The target was the eukaryotic small nuclear ribonucleoprotein G.

Target sequence: MSQPPELKKFMDKKLSLKLHGGRHVQGILWGFDPFVNLVIDECVEMTTSGQQNNIGMVVIQRNGIIMLEALERV

Starting antibody Fv, with its heavy chain (HC) and light chain (LC) each numbered sequentially: VH: QVQLVQSGAEVKKPGASVKVSCKASGYTLELDTFHWVRQAPGQGLEWMGRILPSFGLIKYAPRLQDRVTMTRDTSTSTVYMELSSLRSEDTAVYYCARTPQVTSEYWGQGTTVTVSS VL: DVVMTQSPLSLPVTLGQPASISCKSSQSLLFSTGINFLNWFQQRPGQSPRRLIYEASKRASGVPDRFSGSGSGTDFTLKISRVEAEDVGVYYCMQHLHNPYTFGQGTRLEIK

Predicted structure:
């Protein structure tokens, strides 16, 4: 799996991530490591009912991401 | 019960460096993050940066990034803040704070650093 | 840097009376999720800061229910319903949405 060339430009940006399994989260890109893990700060999981749960700092494997979108200018 | 214990007070001359330690007692989580915050005498609080020790990920306040270095020793549950090229305006109490979860935040006792000629 | 402006900077209050502290942010702290990234801290004389409120309105563990936070976006308020002697100290708002994280200049609460 190749590293997306745009990860550096997303540092400290508000992101929306669509994950496998229909999950959707938002947060701030804190960092990423050489093993293609993303560390997301202030991660909030969005449910289809509109429920929002702030789960804090999480690690998301990049290969589990379907779509990554900046919520602010990069 | 979680406690954060910081190293003792320091007196430094301008141009020197200081390294403050912050040791977490009790259980620490893989995603624990630590902050460094300072407070000059009679003044408010200034955020210096944040470290996620398990990943070695660090974010510095831009104003300090050229002079501050944050490191960790995960085997001892200790984080460090080093400030170089000290000036008199760096005289402050330096705090570490730990945020293991959104609902939890713990503060060290503070370390007084005095920079004088 | 996001500027956090508190008012008043000095707040003398009679024991048992309410107190209110305003905090205004130069940028919105409301995230697209509906969460405000705004904390309130208390610093008693000679002590480390202590978080009172997170997410603008949620009380931290062990904080008495006389403390409440409200507001959204750029305008936030900390209220103490009945001031007690142990409430003396300096109160800071802090934003943690924008880098660097920034604090208000502080509000000194005193018993008159």
């Amino acid at each position: 799996m190749s590293q997306p060339p745009e990860l550096k430009k997303f540092m400290d940006k508000k992101l929306s991530l669509k994950l496998h399994g229909g999950r959707h989260v938002q947060g701030i890109l804190w960092g990423f490591d050489p093993f293609v893990n993303l560390v997301i700060d202030e991660c909030v999981e969005m449910t289809t009912s509109g429920q929002q749960n702030n789960i804090g700092m999480v690690v998301i494997q990049r290969n589990g991401i379907i779509m990554l979108e900046a919520l602010e200018r990069v | 019960q979680v406690q954060l214990v910081q190293s003792g007070a320091e007196v430094k001359k301008p141009g020197a460096s200081v390294k403050v330690s912050c040791k977490a007692s009790g259980y620490t989580l893989e995603l624990d993050t630590f902050h460094w915050v300072r407070q000059a005498p009679g003044q408010g609080l200034e955020w210096m940066g944040r470290i996620l020790p398990s990943f070695g990920l660090i974010k510095y306040a831009p104003r300090l990034q050229d002079r501050v270095t944050m490191t960790r020793d995960t085997s001892t549950s200790t984080v460090y803040m080093e400030l170089s090229s000290l000036r008199s305006e760096d005289t402050a109490v330096y705090y570490c704070a730990r945020t293991p979860q959104v609902t939890s935040e713990y503060w060290g006792q503070g370390t007084t650093v005095t920079v004088s000629s | 840097d996001v500027v956090m402006t508190q008012s008043p900077l000095s707040l003398p209050v009679t024991l048992g009376q309410p107190a209110s502290i305003s905090c205004k942010s130069s940028q919105s702290l409301l995230f697209s999720t509906g969460i405000n990234f705004l904390n309130w801290f208390q610093q008693r004389p000679g002590q480390s800061p202590r978080r009172l409120i997170y997410e603008a309105s949620k009380r931290a563990s062990g904080v008495p229910d006389r403390f409440s936070g409200s507001g959204s976006g750029t305008d936030f308020t900390l209220k103490i319903s009945r001031v007690e002697a142990e409430d003396v100290g300096v109160y800071y708002c802090m934003q943690h949405l924008h880098n660097p994280y920034t604090f208000g200049q502080g509000t000194r609460l005193e018993i008159k």

Every structure described here, and every gain, loss or lack of change in binding, was computed rather than measured.

The first variant, LC I35Q, replaced a CDR-L1 isoleucine that rested against target V44 and N54. It was expected to be a weaker binder than the starting design, which remained the parent. No reliable binding geometry emerged, but a polar amide was plausibly a poor substitute for a branched hydrocarbon beside a valine.

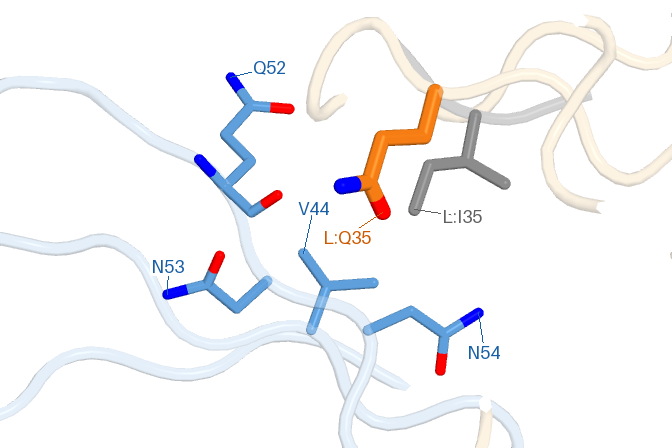
LC I35Q near target V44, Q52, N53 and N54, with the old side chain in gray, the new one in orange and target residues in blue. Here and below, any dashes link polar atoms that lie close in one sampled model; the text follows the consensus of the predictions, so the two can differ.

In the same loop, LC F31H altered a phenylalanine that lay against target K14, Q26 and G27. Computed binding went down, and the mutation was dropped. The variant could not be placed with confidence; the smaller, more polar imidazole may have covered this strand surface less well than a phenyl ring.

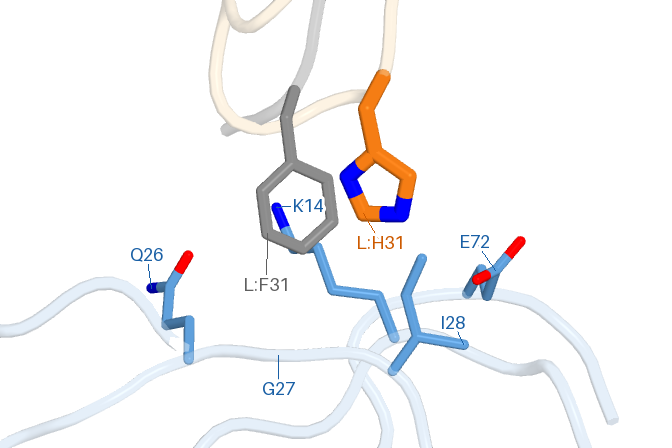
LC F31H with target K14, Q26, G27, I28 and E72.

HC L52Y exchanged a CDR-H2 leucine that touched target W30. The mutation was predicted to be deleterious, so leucine stayed. The tyrosine's contacts were uncertain, though its long, rigid ring may have been hard to accommodate where several HC side chains already converged on the tryptophan.

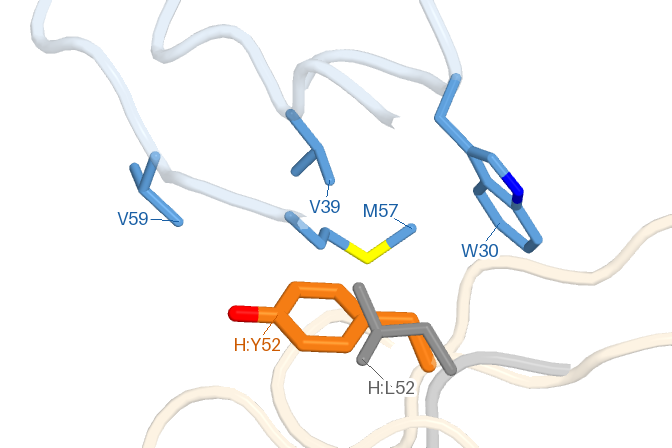
HC L52Y with target W30, V39, M57 and V59.

Further along CDR-H2, HC F55W enlarged a ring that sat on target V39 and V59. This variant was expected to be a stronger binder and became the parent. Tryptophan kept those valines and also reached target F32, D33 and N37. Elsewhere, HC T33 met target W30 and LC F31 met target I28, while HC K59, LC H96 and LC L97 lost their packing against target W30, E42 and K14, respectively. The broader surface covered by the indole probably outweighed those losses.

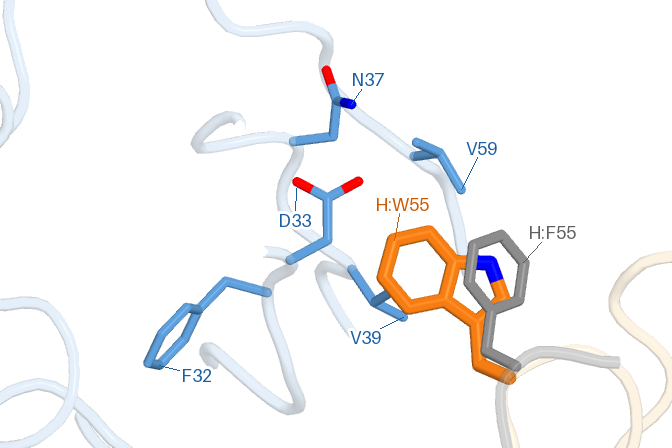
HC F55W with target F32, D33, N37, V39 and V59.

LC F37L trimmed a CDR-L1 side chain that leaned on target E42. Computed binding went up, and the mutation was carried forward. Leucine still touched the glutamate, and the changes lay nearby: LC F31 gained a backbone hydrogen bond to target K14 and contact with target E42 and V44. Meanwhile, LC S32 lost its hydrogen bond to target Q26, and LC T33 left target Q26 and V44. The smaller residue may have let the loop settle with LC F31 more fully engaged.

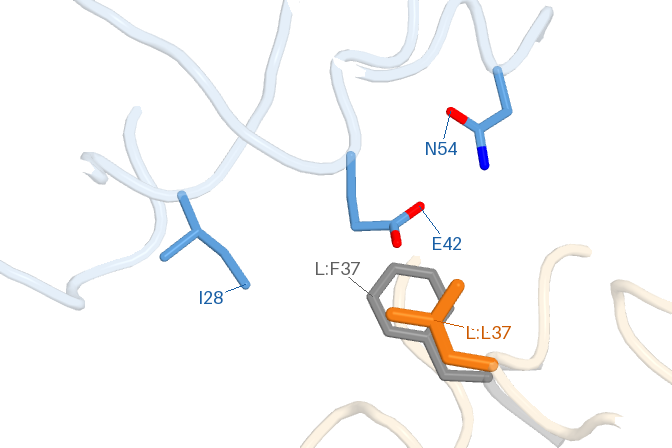
LC F37L with target I28, E42 and N54.

LC G34N added a side chain at a CDR-L1 position that had no persistent contact with the target. It was predicted to be beneficial and was incorporated into the parent. The asparagine only grazed target Q52, but neighboring LC T33 gained a hydrogen bond to that glutamine. The benefit may therefore have been indirect, arising from the shape of the loop.

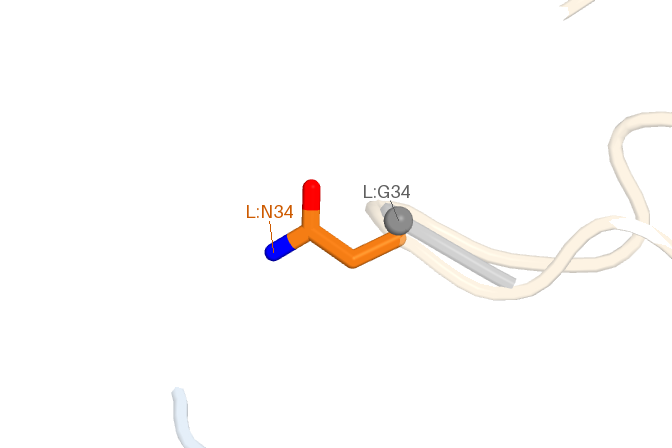
LC G34N, with no target residue near enough to be drawn.

LC S32T added a methyl group to a serine that by now hydrogen-bonded to target Q52. Computed binding was essentially unchanged, and the parent was retained. Threonine preserved the bond and touched target V44. LC N34 gained packing and a backbone hydrogen bond with target Q52 as LC T33 lost its own backbone bond there, suggesting a roughly even exchange.

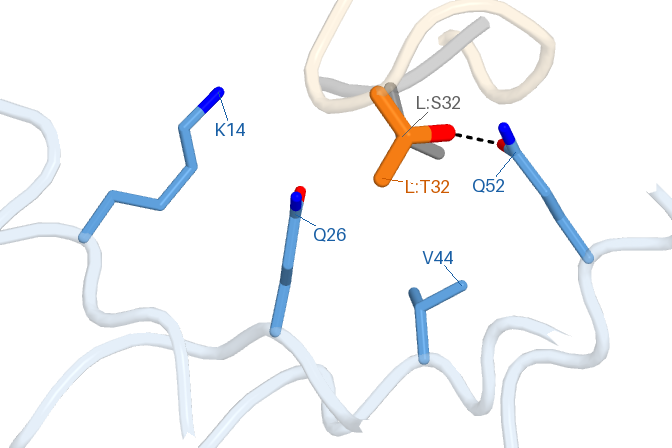
LC S32T with target K14, Q26, V44 and Q52.

HC L57R introduced a charge in place of a CDR-H2 leucine that lay across target W30, G31 and V39. The variant was expected to be a much weaker binder and was set aside. It gave no dependable model of the complex. A likely cause was the cost of stripping water from a guanidinium group against a largely nonpolar patch.

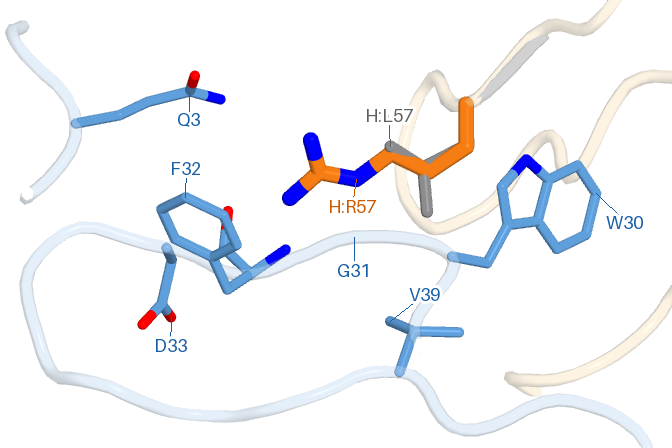
HC L57R, superimposed on the parent's pose, with target Q3, W30, G31, F32, D33 and V39.

In CDR-L3, LC H96K replaced a histidine that hydrogen-bonded to target E42. The mutation was predicted to be neutral and was not adopted. Lysine formed a salt bridge with the same glutamate. Its attraction may have been offset by the cost of desolvating and ordering a flexible, charged side chain.

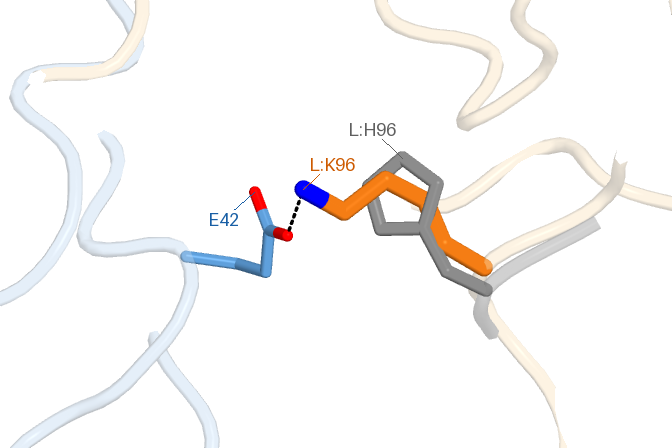
LC H96K with target E42.

LC Y101F removed the hydroxyl from a CDR-L3 tyrosine that only brushed target D41. Computed binding stayed about level, leaving the parent in place. Phenylalanine made no lasting contact, and LC E55 ceased to pack against target N54. The hydroxyl appeared to have contributed little.

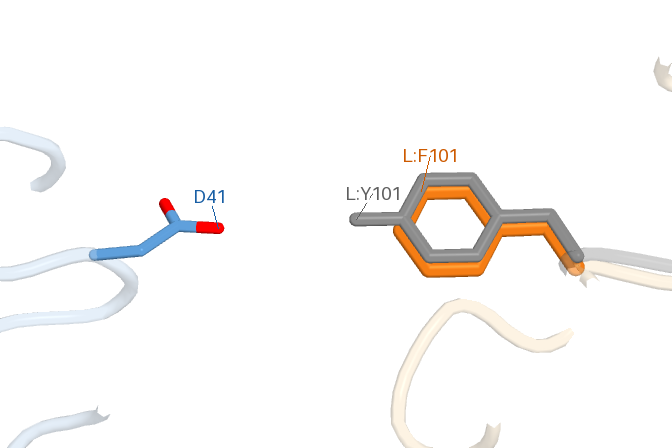
LC Y101F with target D41.

HC I58K changed a CDR-H2 isoleucine in marginal contact with target W30. This variant was expected to bind about as well as the parent, which was kept. Lysine made similarly slight contact, and LC E55 again lost its packing against target N54. In contrast to HC position 57, this site probably left a charge free to remain in water.

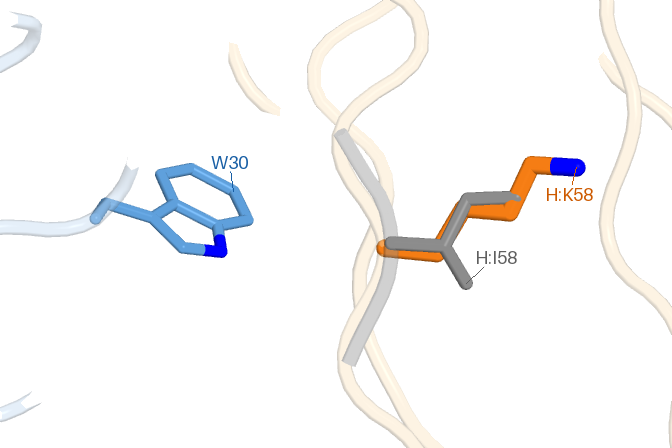
HC I58K with target W30.

HC W55L shrank the tryptophan that spanned target F32, D33, N37, V39 and V59. Computed binding fell, and tryptophan was retained. Leucine scarcely reached the valines and missed the rest. HC T33 gained contact with target M57, but HC L57 lost target G31 and LC E55 no longer packed on target N54. As with phenylalanine earlier, the smaller side chain seemed unable to cover the patch that the indole did.

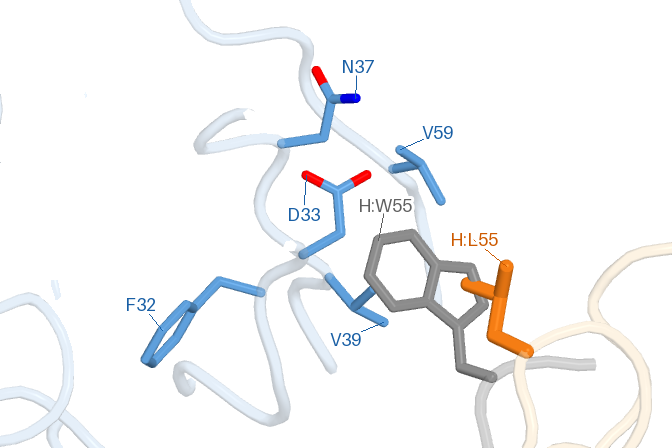
HC W55L with target F32, D33, N37, V39 and V59.

In CDR-H1, HC L31F substituted a ring for a leucine that nestled against target M57, V58 and V59. The change was predicted to be deleterious and was discarded. Phenylalanine touched only target V59, suggesting that a flat ring followed this surface less closely than a branched chain, despite its greater size.

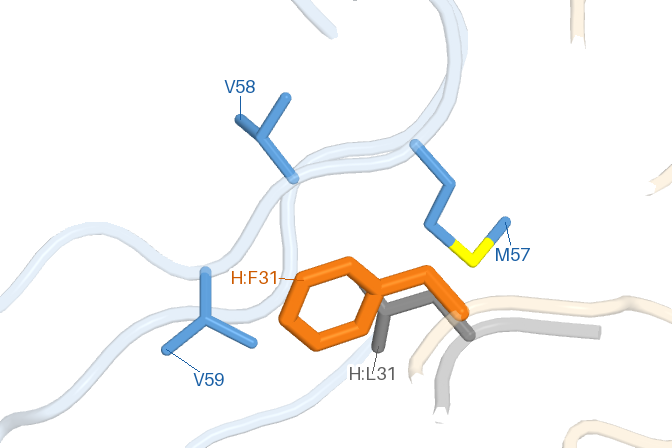
HC L31F with target M57, V58 and V59.

LC F31R replaced the phenylalanine that now contacted target K14, G27, I28, E42 and V44 and made a backbone hydrogen bond to that lysine. Computed binding dropped sharply, so the parent stood. Arginine packed against target I28 and E42 and formed salt bridges with target D41 and E42, but the binder shifted. New contacts joined HC L52, LC S32 and LC T33 to target V39, E72 and I28, respectively. However, HC R50 lost its salt bridge to target D41, and HC W55 lost target F32 and D33. The new ion pairs apparently came at the expense of both the ring's packing and established HC interactions.

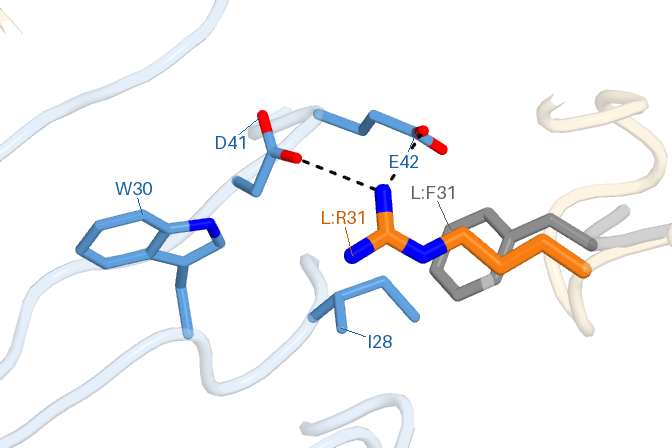
LC F31R, with the parent superimposed on the variant's pose, beside target I28, W30, D41 and E42.

LC S32Q lengthened the side chain that hydrogen-bonded to target Q52. It was predicted to be strongly deleterious, and serine was kept. Glutamine bonded to target Q26 instead and lay against that residue and target V44, while LC E55 lost its packing on target N54. Since threonine had been tolerated, a short hydroxyl side chain bonded to target Q52 may have suited the loop, although the contacts alone did not explain so large an effect.

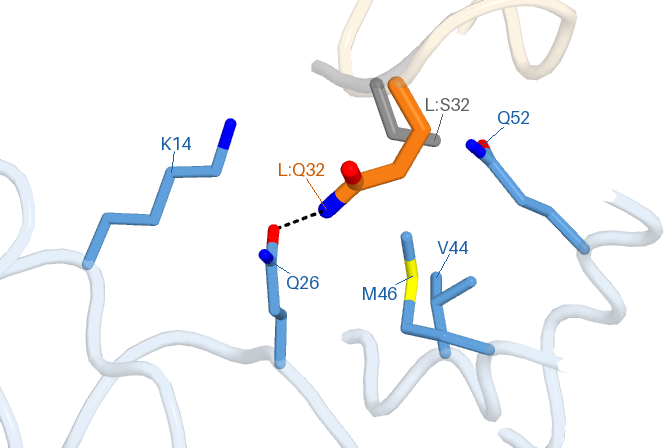
LC S32Q with target K14, Q26, V44, M46 and Q52.

LC T33R exchanged a threonine that held target Q52 through backbone and side-chain hydrogen bonds. The predicted effect was neutral, and the parent was unchanged. Arginine kept the backbone bond and reached the backbone of target G50, which plausibly compensated for the lost threonine interaction.

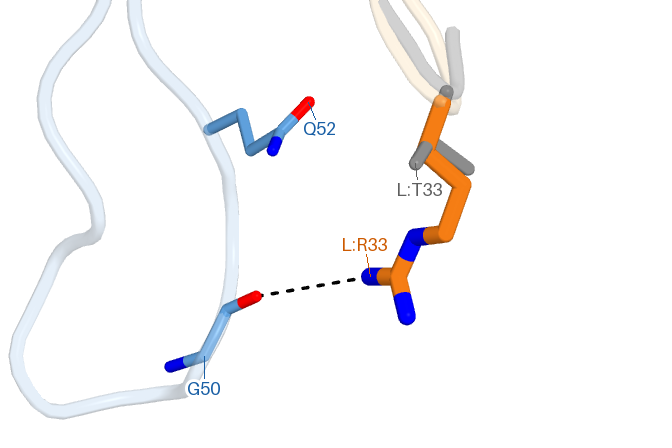
LC T33R with target G50 and Q52.

The best design combined HC F55W with LC G34N/F37L. It was expected to be a much stronger binder than the starting Fv, and its interface was modelled with confidence.

Final sequence: VH: QVQLVQSGAEVKKPGASVKVSCKASGYTLELDTFHWVRQAPGQGLEWMGRILPSWGLIKYAPRLQDRVTMTRDTSTSTVYMELSSLRSEDTAVYYCARTPQVTSEYWGQGTTVTVSS VL: DVVMTQSPLSLPVTLGQPASISCKSSQSLLFSTNINLLNWFQQRPGQSPRRLIYEASKRASGVPDRFSGSGSGTDFTLKISRVEAEDVGVYYCMQHLHNPYTFGQGTRLEIK

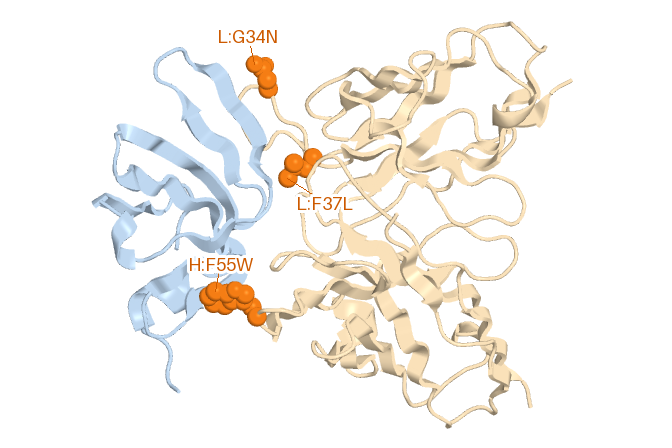
The final complex, with the target in pale blue, the binder in pale orange and the side chains of HC F55W and LC G34N/F37L as orange spheres.

Overall, the predictions favored well-fitted nonpolar side chains over the target's strands. On the HC, these were a broad indole at position 55 for the patch around target F32, V39 and V59, leucines at 52 and 57 around target W30, and leucine at 31 along target M57 to V59. On the LC, they were phenylalanine at 31, isoleucine at 35 and leucine in preference to phenylalanine at 37.

Among polar residues, the predictions favored a short hydroxyl side chain at LC 32 and asparagine at LC 34, in a loop hydrogen-bonded to target Q52. Salt bridges from HC R50 to target D41 and from HC K59 to target D12 were also present, as were contacts from HC V102 and LC E55 to target N54, although none of these binder residues was mutated. Positive charge was tolerated without predicted gain at HC 58, LC 33 and LC 96. The changes to avoid were polar or charged replacements at the packing positions HC 57, LC 31 and LC 35, aromatic rings in place of leucine at HC 31 and 52, a smaller residue at HC 55, and a long amide at LC 32.